Side-chain swaps in a minibinder modelled against a CoA-binding protein

Target, a CoA-binding protein from the Terrabacteria group (possibly a single domain): MTRTLSRDFTALFAPRSVAVIGASNDHRKYGNWLSAQALRMTGERQVHLVNKRGESVLGQVPLRSLSDLNEAIDLAVITVPVNAFEDAVDDALAAGAGAIVGVTAGFAELGPDGKAIQDRLVRKIRDAGAMLLGPNCLGISDSTTQLTLASNPLPAGRVS

Starting minibinder, 64 residues: PNLYDVPGRLIVIFETFDSILVVLAIDGDRVRVRRAPKGREEEVEERVFNAFRDGDAVMDFIYR

Computed backbone of the complex, before any changes:
Amino acid sequence: MTRTLSRDFTALFAPRSVAVIGASNDHRKYGNWLSAQALRMTGERQVHLVNKRGESVLGQVPLRSLSDLNEAIDLAVITVPVNAFEDAVDDALAAGAGAIVGVTAGFAELGPDGKAIQDRLVRKIRDAGAMLLGPNCLGISDSTTQLTLASNPLPAGRVS
Amino acid sequence: PNLYDVPGRLIVIFETFDSILVVLAIDGDRVRVRRAPKGREEEVEERVFNAFRDGDAVMDFIYR
């Protein structure tokens, strides 16, 4: 008998810590917008920006990898290029992520080879007890947690 | 049924690039998940899951 939501649902609906993997200063990239949005919520939860190059992002010094943390994360938002996506998934899962939002495109929508890769990654994530939203999605929005990581205007809040 | 007018305390919304809209909401001990093609939101499909153990089933529903 559990006394709380499962780890994946807790991480999705009430994350205490969020990582943006693929954070960027390039304002044309999702990694820039998503990092800016995530930083707006640092008063409510921990926010970690991850950039494997270690380049400063929006005035913050990012982690190169979540392995540099001494604590688990709940939610990872991944926006790295497709060829780096699995490494980012591995990094998030090793850091204890219960939920992953995969913004990265270039999988099932490109044909059978992309679908095979996507299916394997979904299985890896599920085997680790985590939930994947995406890949190839526009992000998520949750006005209750003040997490707005979607490129489209979606209805805010608990009422449409 | 309306895609976005879902009972529940917390609401997470996302859109896939192939234009499927997905809404997830906690309703007590249940997670309600609605999905519909963008532009055809009246074709909403909803399933209710156990908030303590059903993450795999939610993923199966989302990716079907």

In the starting model, the binder's first strand lay against target L133, C137, I140 and L154. Binder I26 and V31 met target F13 and F9, while the binder's helix and tail covered target R126, M131, L132 and G134. All structures and binding effects described here were computed rather than measured. Swaps always refer to the binder, and each variant was built from and compared with the parent, the best design up to that point.

The first variant was Y4F+V58Y. Loop residue Y4 had rested on target P155, and helix residue V58 on target F9 and M131. Following these swaps, the target was predicted to be bound far better, and the variant became the parent. Y58 kept the valine's contacts and added a hydrogen bond to the backbone of target L132, whereas F4 made no lasting contact. Binder I13 and A51 also gained backbone hydrogen bonds to target L138 and F9, respectively. The tyrosine's longer reach may have helped, but neither swap was tested alone.

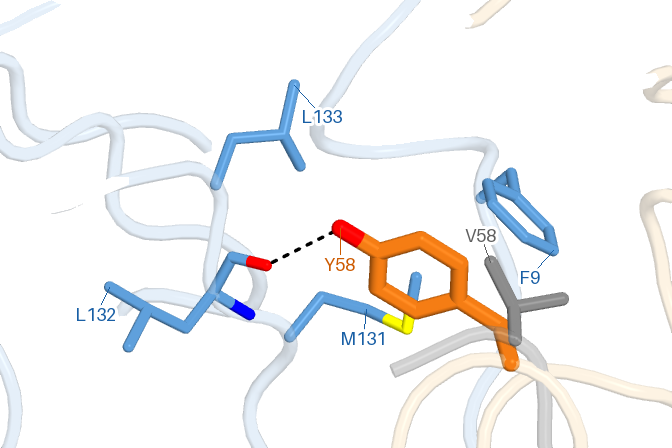
V58Y beside target F9, M131 and L132, with the old side chain gray, the new one orange and target residues blue. Each close-up shows one of several predicted models, with close polar atoms joined by dashes; only those that persist from model to model count as bonds in the text.

In L10F+D56F+Y63F, strand residue L10 had grazed target S141, and helix residue D56 had formed a salt bridge with target R7. Y63, in the tail, had lain on target V122 and L132 and hydrogen-bonded to the backbone of L132 and G134. Predicted binding weakened sharply, and the binder could not be placed reliably. Phenylalanine can replace neither a carboxylate nor a hydroxyl, so the lost polar contacts were a plausible cause.

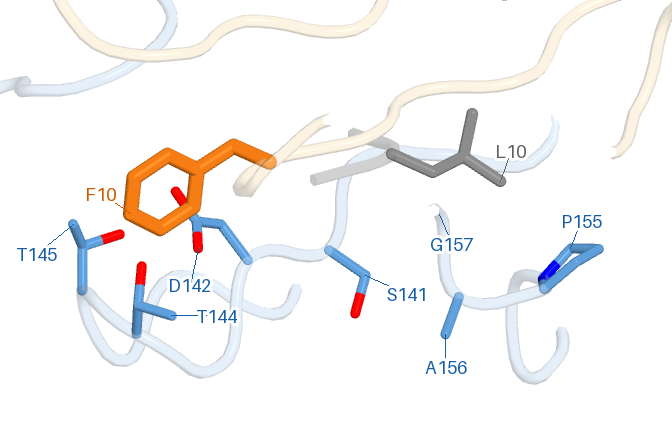
L10F overlaid on the parent's pose, near target S141, D142 and P155.

A25S+R47E+Y58A changed two strand residues with no regular target contact, together with the tyrosine touching target F9, M131 and L132. In terms of modelled binding, it was a large step backward, with no dependable pose. Alanine lacks the ring and hydroxyl, but the other swaps, one a charge reversal, might instead have unsettled the binder's own sheet.

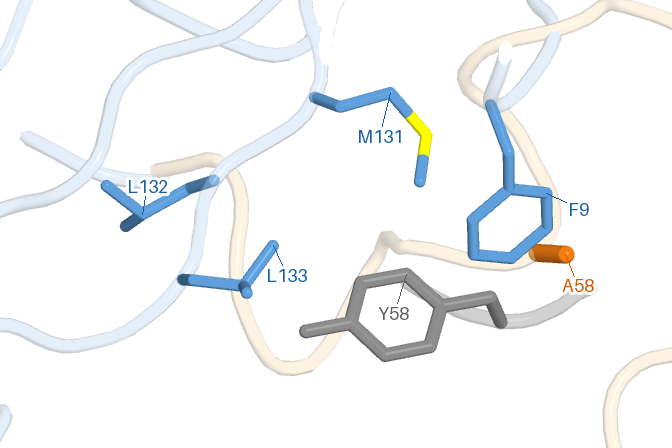
Y58A overlaid on the parent's pose, near target F9, M131 and L132.

F4W+V6S+N50V altered the margins of the interface. F4 had no stable partner, V6 brushed target G157 and R158, and N50 brushed target F9. The variant was expected to lose much affinity, and its placement was uncertain. Such faint original contacts did not explain the loss.

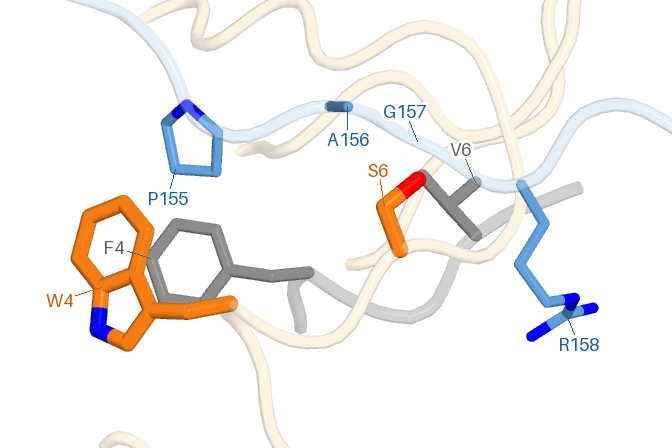
F4W and V6S overlaid on the parent's pose, near target P155, G157 and R158.

L10A+F49L+A51Q replaced L10 and F49, which lightly touched target S141 and F9, respectively, and loop residue A51, which hydrogen-bonded to the F9 backbone and contacted target F13. Computed binding worsened greatly, leaving no trustworthy pose. Shrinking two hydrophobic side chains could have loosened the fold, though the swaps' effects could not be separated.

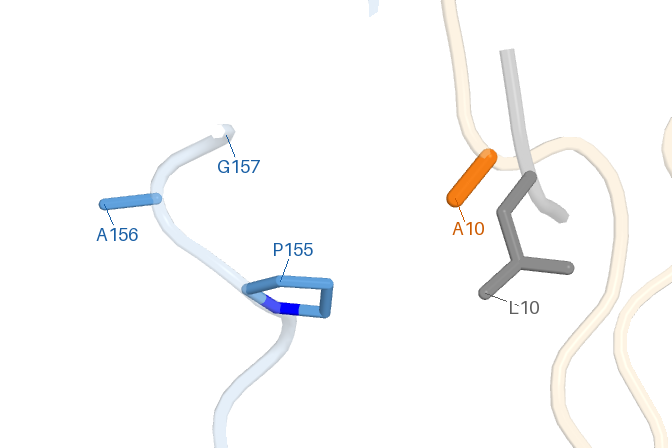
L10A near target P155, A156 and G157.

In P7W+E15N+A51R, loop residue P7 had skimmed target R158, strand residue E15 had made backbone and side-chain hydrogen bonds to target N136, and A51 had sat by target F9 and F13. The target was predicted to be bound about as well as by the parent, which was retained. W7 skimmed target R158 to S160, N15 kept only a light touch on N136, and R51 held the backbone bond while leaning on F9. Binder V31 reached target F13, but binder I13 lost its backbone bond to target L138. Gains and losses may have cancelled.

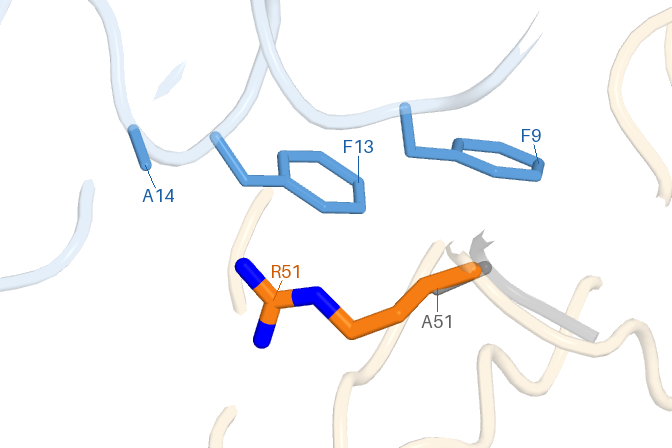
A51R near target F9, F13 and A14.

A51I changed only the alanine that bonded to the backbone of target F9 and touched target F13. With this swap, predicted binding improved, and the variant became the parent. I51 preserved the backbone bond and contacted both phenylalanines, while binder I11 reached target F13 and binder F17 reached target F85. In this background, a larger nonpolar side chain probably covered the aromatic patch more fully.

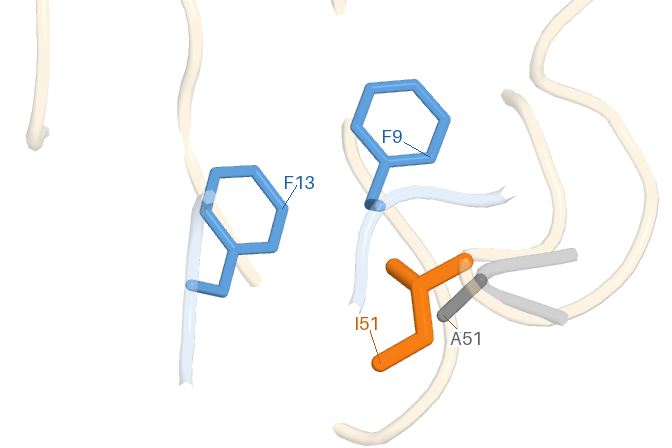
A51I near target F9 and F13.

R9F replaced a first-strand arginine that formed a salt bridge with target D142 and both touched and hydrogen-bonded to target T144. For modelled binding, this was a major setback. F9 of the binder found no lasting partner, and the pose shifted. A purely nonpolar ring seemed poorly suited to this acidic, polar edge of the target.

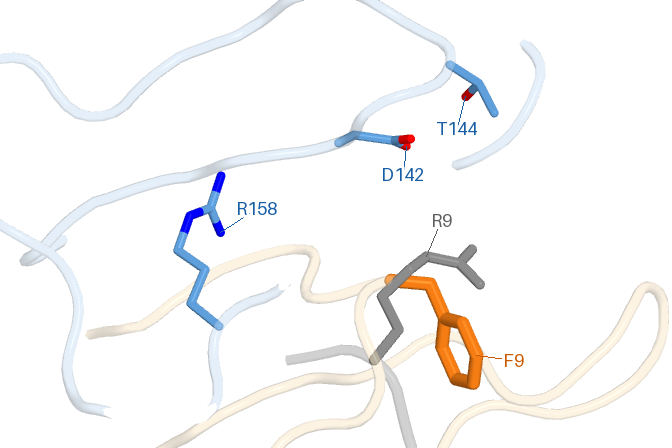
R9F near target D142, T144 and R158.

P1M+R9N changed the same arginine, with its links to target D142 and T144, and the N-terminal proline, which had no regular contact. The variant was expected to lose considerable affinity. M1 stayed unengaged, and N9 hydrogen-bonded to D142 and touched T144, but the salt bridge was gone. Binder I13 and E15 also lost contacts with target L138 and N136. A short amide may have been a poor substitute, although P1M could have contributed.

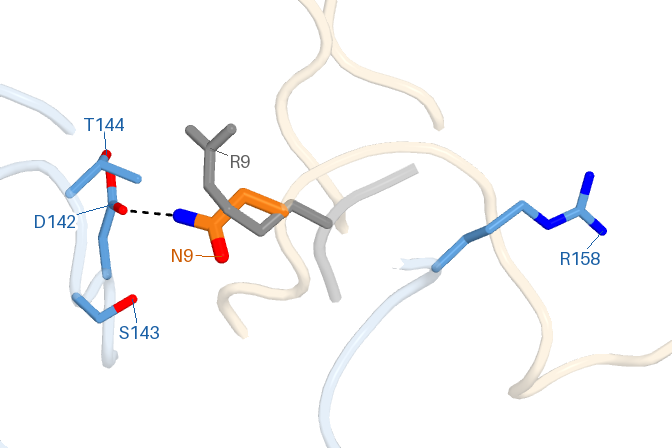
R9N near target D142, S143 and T144.

P1M+L10F paired the same terminal swap with replacement of L10, which in this parent lay against target G157, R158 and V159. Computed binding fell steeply. The pose moved, F10 only grazed target S141 and D142, and binder E15 lost its backbone bond to target N136. The ring apparently failed to seat in this pose, but P1M, shared with the preceding variant, was also a suspect.

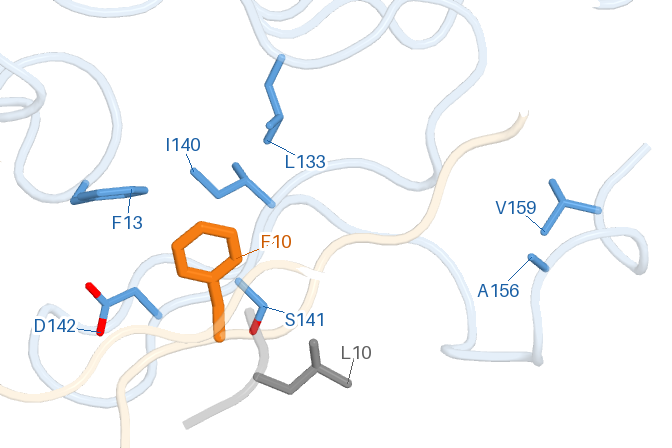
L10F near target F13, I140, S141 and D142.

R9H+L10F+S19G changed R9, the partner of target D142 and T144, along with L10 beside target G157 to V159 and S19, which brushed target A108 from the second strand. The target was predicted to be bound better, and this variant became the parent. F10 now nestled among target L12, F13, I140 and D142. H9 hydrogen-bonded through its backbone to target S143 and touched T144, while G19 made no steady contact. Binder I13 gained a backbone bond to target G139, and binder L24 reached target F9. Closer strand pairing and a buried ring probably helped, although the contrast with earlier L10F variants showed that the accompanying swaps mattered.

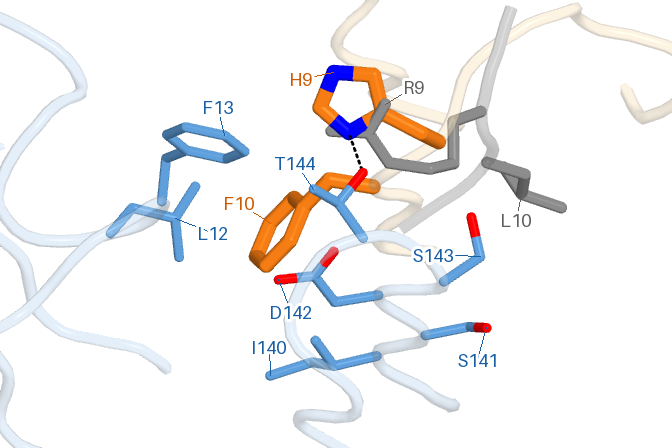
L10F and R9H near target L12, F13, I140, D142 and S143, with the old binder overlaid on the new pose.

F10V+G55L replaced the ring lying among target L12, F13, I140 and D142, and a helix glycine whose backbone bonded to target R7. Predicted binding weakened. V10 retained F13 and D142 but not L12 or I140. L55 touched target R7, D8, A130 and M131 without making the backbone bond. Valine was probably too short to fill the pocket, and the added bulk at position 55 may have cost something too.

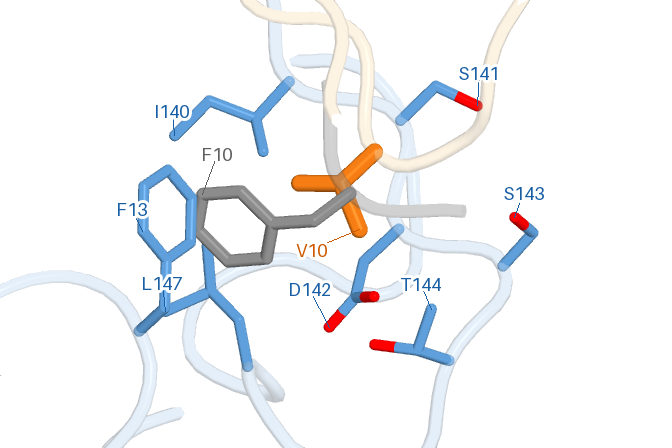
F10V near target F13, I140 and D142.

I13L+F14V altered the middle of the first strand. I13 had touched target L138 and made backbone bonds to L138 and G139, and F14 had covered target L133, G134 and C137. In the model, binding took a large step backward. L13 lost the G139 bond, V14 no longer reached L133, and binder H9 lost its bonds to target S143. Looser strand pairing and reduced hydrophobic cover were both plausible causes.

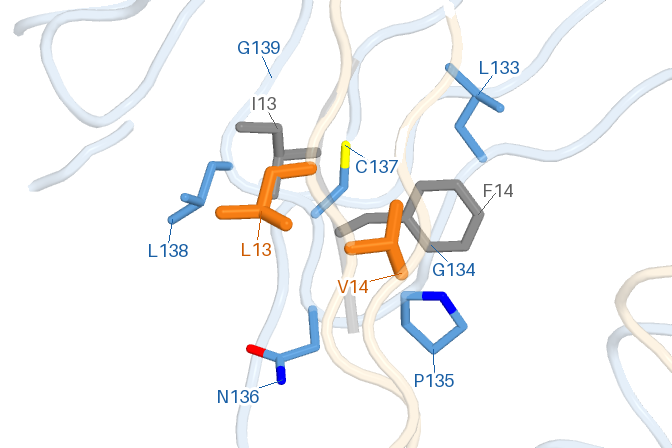
I13L and F14V near target L133, C137, L138 and G139.

H9R+I51A restored two starting residues. H9 had engaged target S143 and T144, and I51 had covered target F9 and F13. The variant was expected to keep roughly the parent's affinity and was not carried forward. R9 retained backbone pairing with S143 and hydrogen-bonded to T144. A51 kept only its backbone bond, but binder I26 and F52 picked up target F9 and F13, perhaps compensating. Histidine at position 9 thus appeared dispensable.

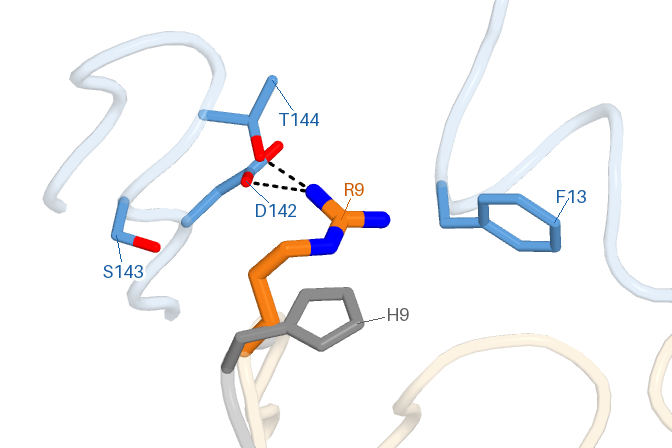
H9R near target D142, S143 and T144.

In F17S+F49L+Y63S, loop residue F17 had been enclosed by target F85, F107, I117, Q118, L121, L132 and P135. F49 had no persistent contact, and Y63 had lain on target Q118, V122 and L132 while bonding to the backbone of L132 and G134. Computed binding deteriorated severely, and no credible pose emerged. Serines would leave both aromatic sites largely empty, a likely cause, though neither swap was isolated.

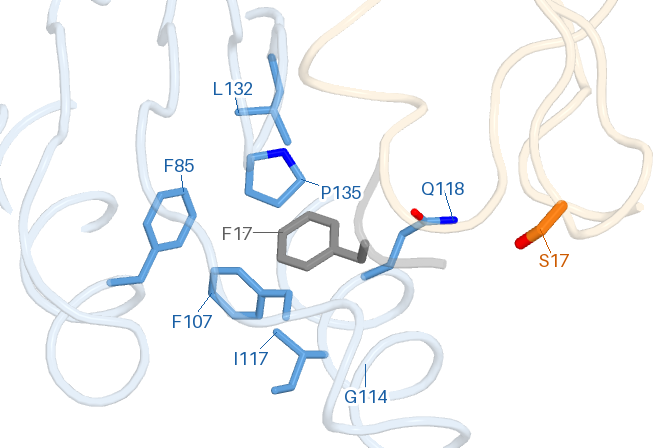
F17S overlaid on the parent's pose, near target F85, F107, I117 and P135.

I51A+M59Q changed the isoleucine on target F9 and F13 and the helix methionine on target R126, M131 and L132. The target was predicted to be bound far worse, with the binder's position unresolved. Because I51A had been tolerated alongside H9R, the loss might have reflected weakening two hydrophobic contacts at once.

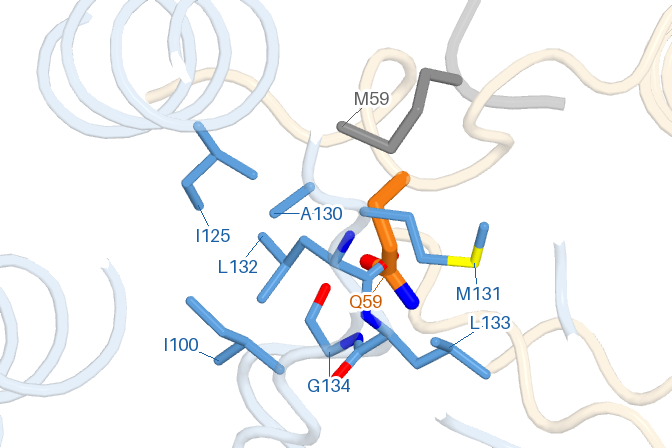
M59Q overlaid on the parent's pose, near target I125, M131 and L132.

H9R+Y58A+M59Q changed H9, at target S143 and T144, and two helix neighbours. Y58 had touched target F9 and bonded to the backbone of target L132, and M59 had lain on target R126, M131 and L132. Predicted binding held steady, and the parent was kept. R9 preserved the histidine's contacts, A58 still touched F9, and Q59 contacted M131 and L132 while hydrogen-bonding to the L132 backbone. The glutamine may have taken over the tyrosine's polar role, which would fit the poor outcomes when either swap appeared without the other.

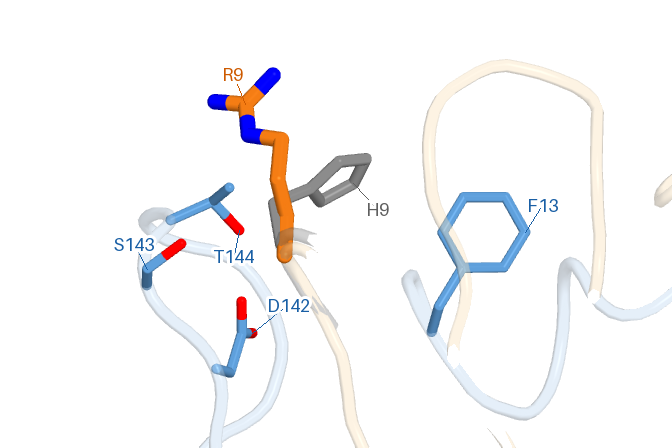
H9R near target F13, D142, S143 and T144.

I13Y replaced only the isoleucine that touched target L138 and paired with the backbone of L138 and G139. Modelled binding was a long way behind the parent's. Y13 kept L138 and reached target L154 but lost the G139 bond, as leucine had. Binder F17 and L24 also lost touch with target L132 and F9, respectively. Compact, beta-branched isoleucine probably supported the strand pairing better.

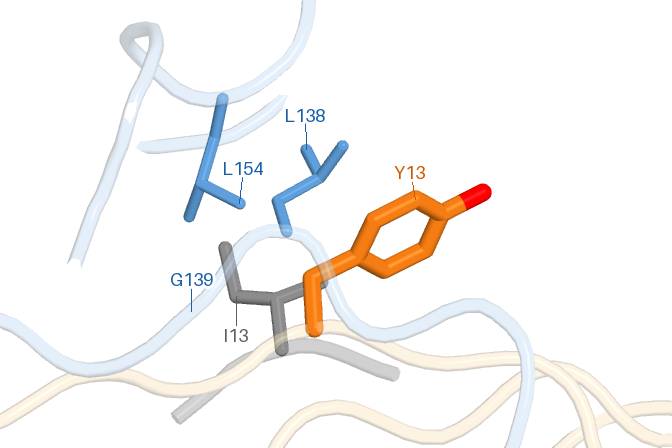
I13Y near target L138, G139 and L154.

The best design overall was the one produced by R9H+L10F+S19G, which also carried Y4F, A51I and V58Y. It had a confidently modelled interface and was predicted to bind far better than the starting design.

Final minibinder: PNLFDVPGHFIVIFETFDGILVVLAIDGDRVRVRRAPKGREEEVEERVFNIFRDGDAYMDFIYR

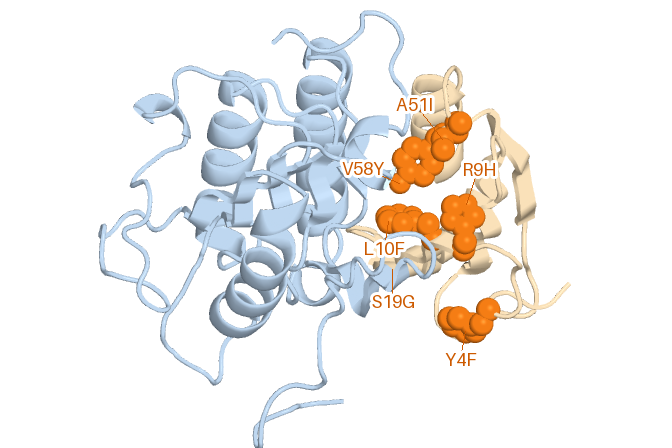
The final complex, with the target pale blue, the binder pale orange and side chains that differ from the start as orange spheres.

The predictions favored a binder whose residues 9 to 15 paired as a strand along target N136 to S143. Position 9 suited histidine or arginine, position 13 suited isoleucine, and phenylalanine at 10 was favored where it could settle among target L12, F13 and I140. Aromatic F14, F17 and Y63 covered neighbouring hydrophobic surfaces, though each was only changed alongside other swaps. Target F9 and F13 favored nonpolar cover, from I51 or nearby residues. The binder helix appeared to need a hydrogen-bond donor for the backbone of target L132, supplied by Y58 or Q59, and its D56 and D60 complemented target R7 and R126. The models argued against phenylalanine at 9 and tyrosine at 13 and, less directly, against shrinking the buried aromatics or removing polar contacts without a replacement.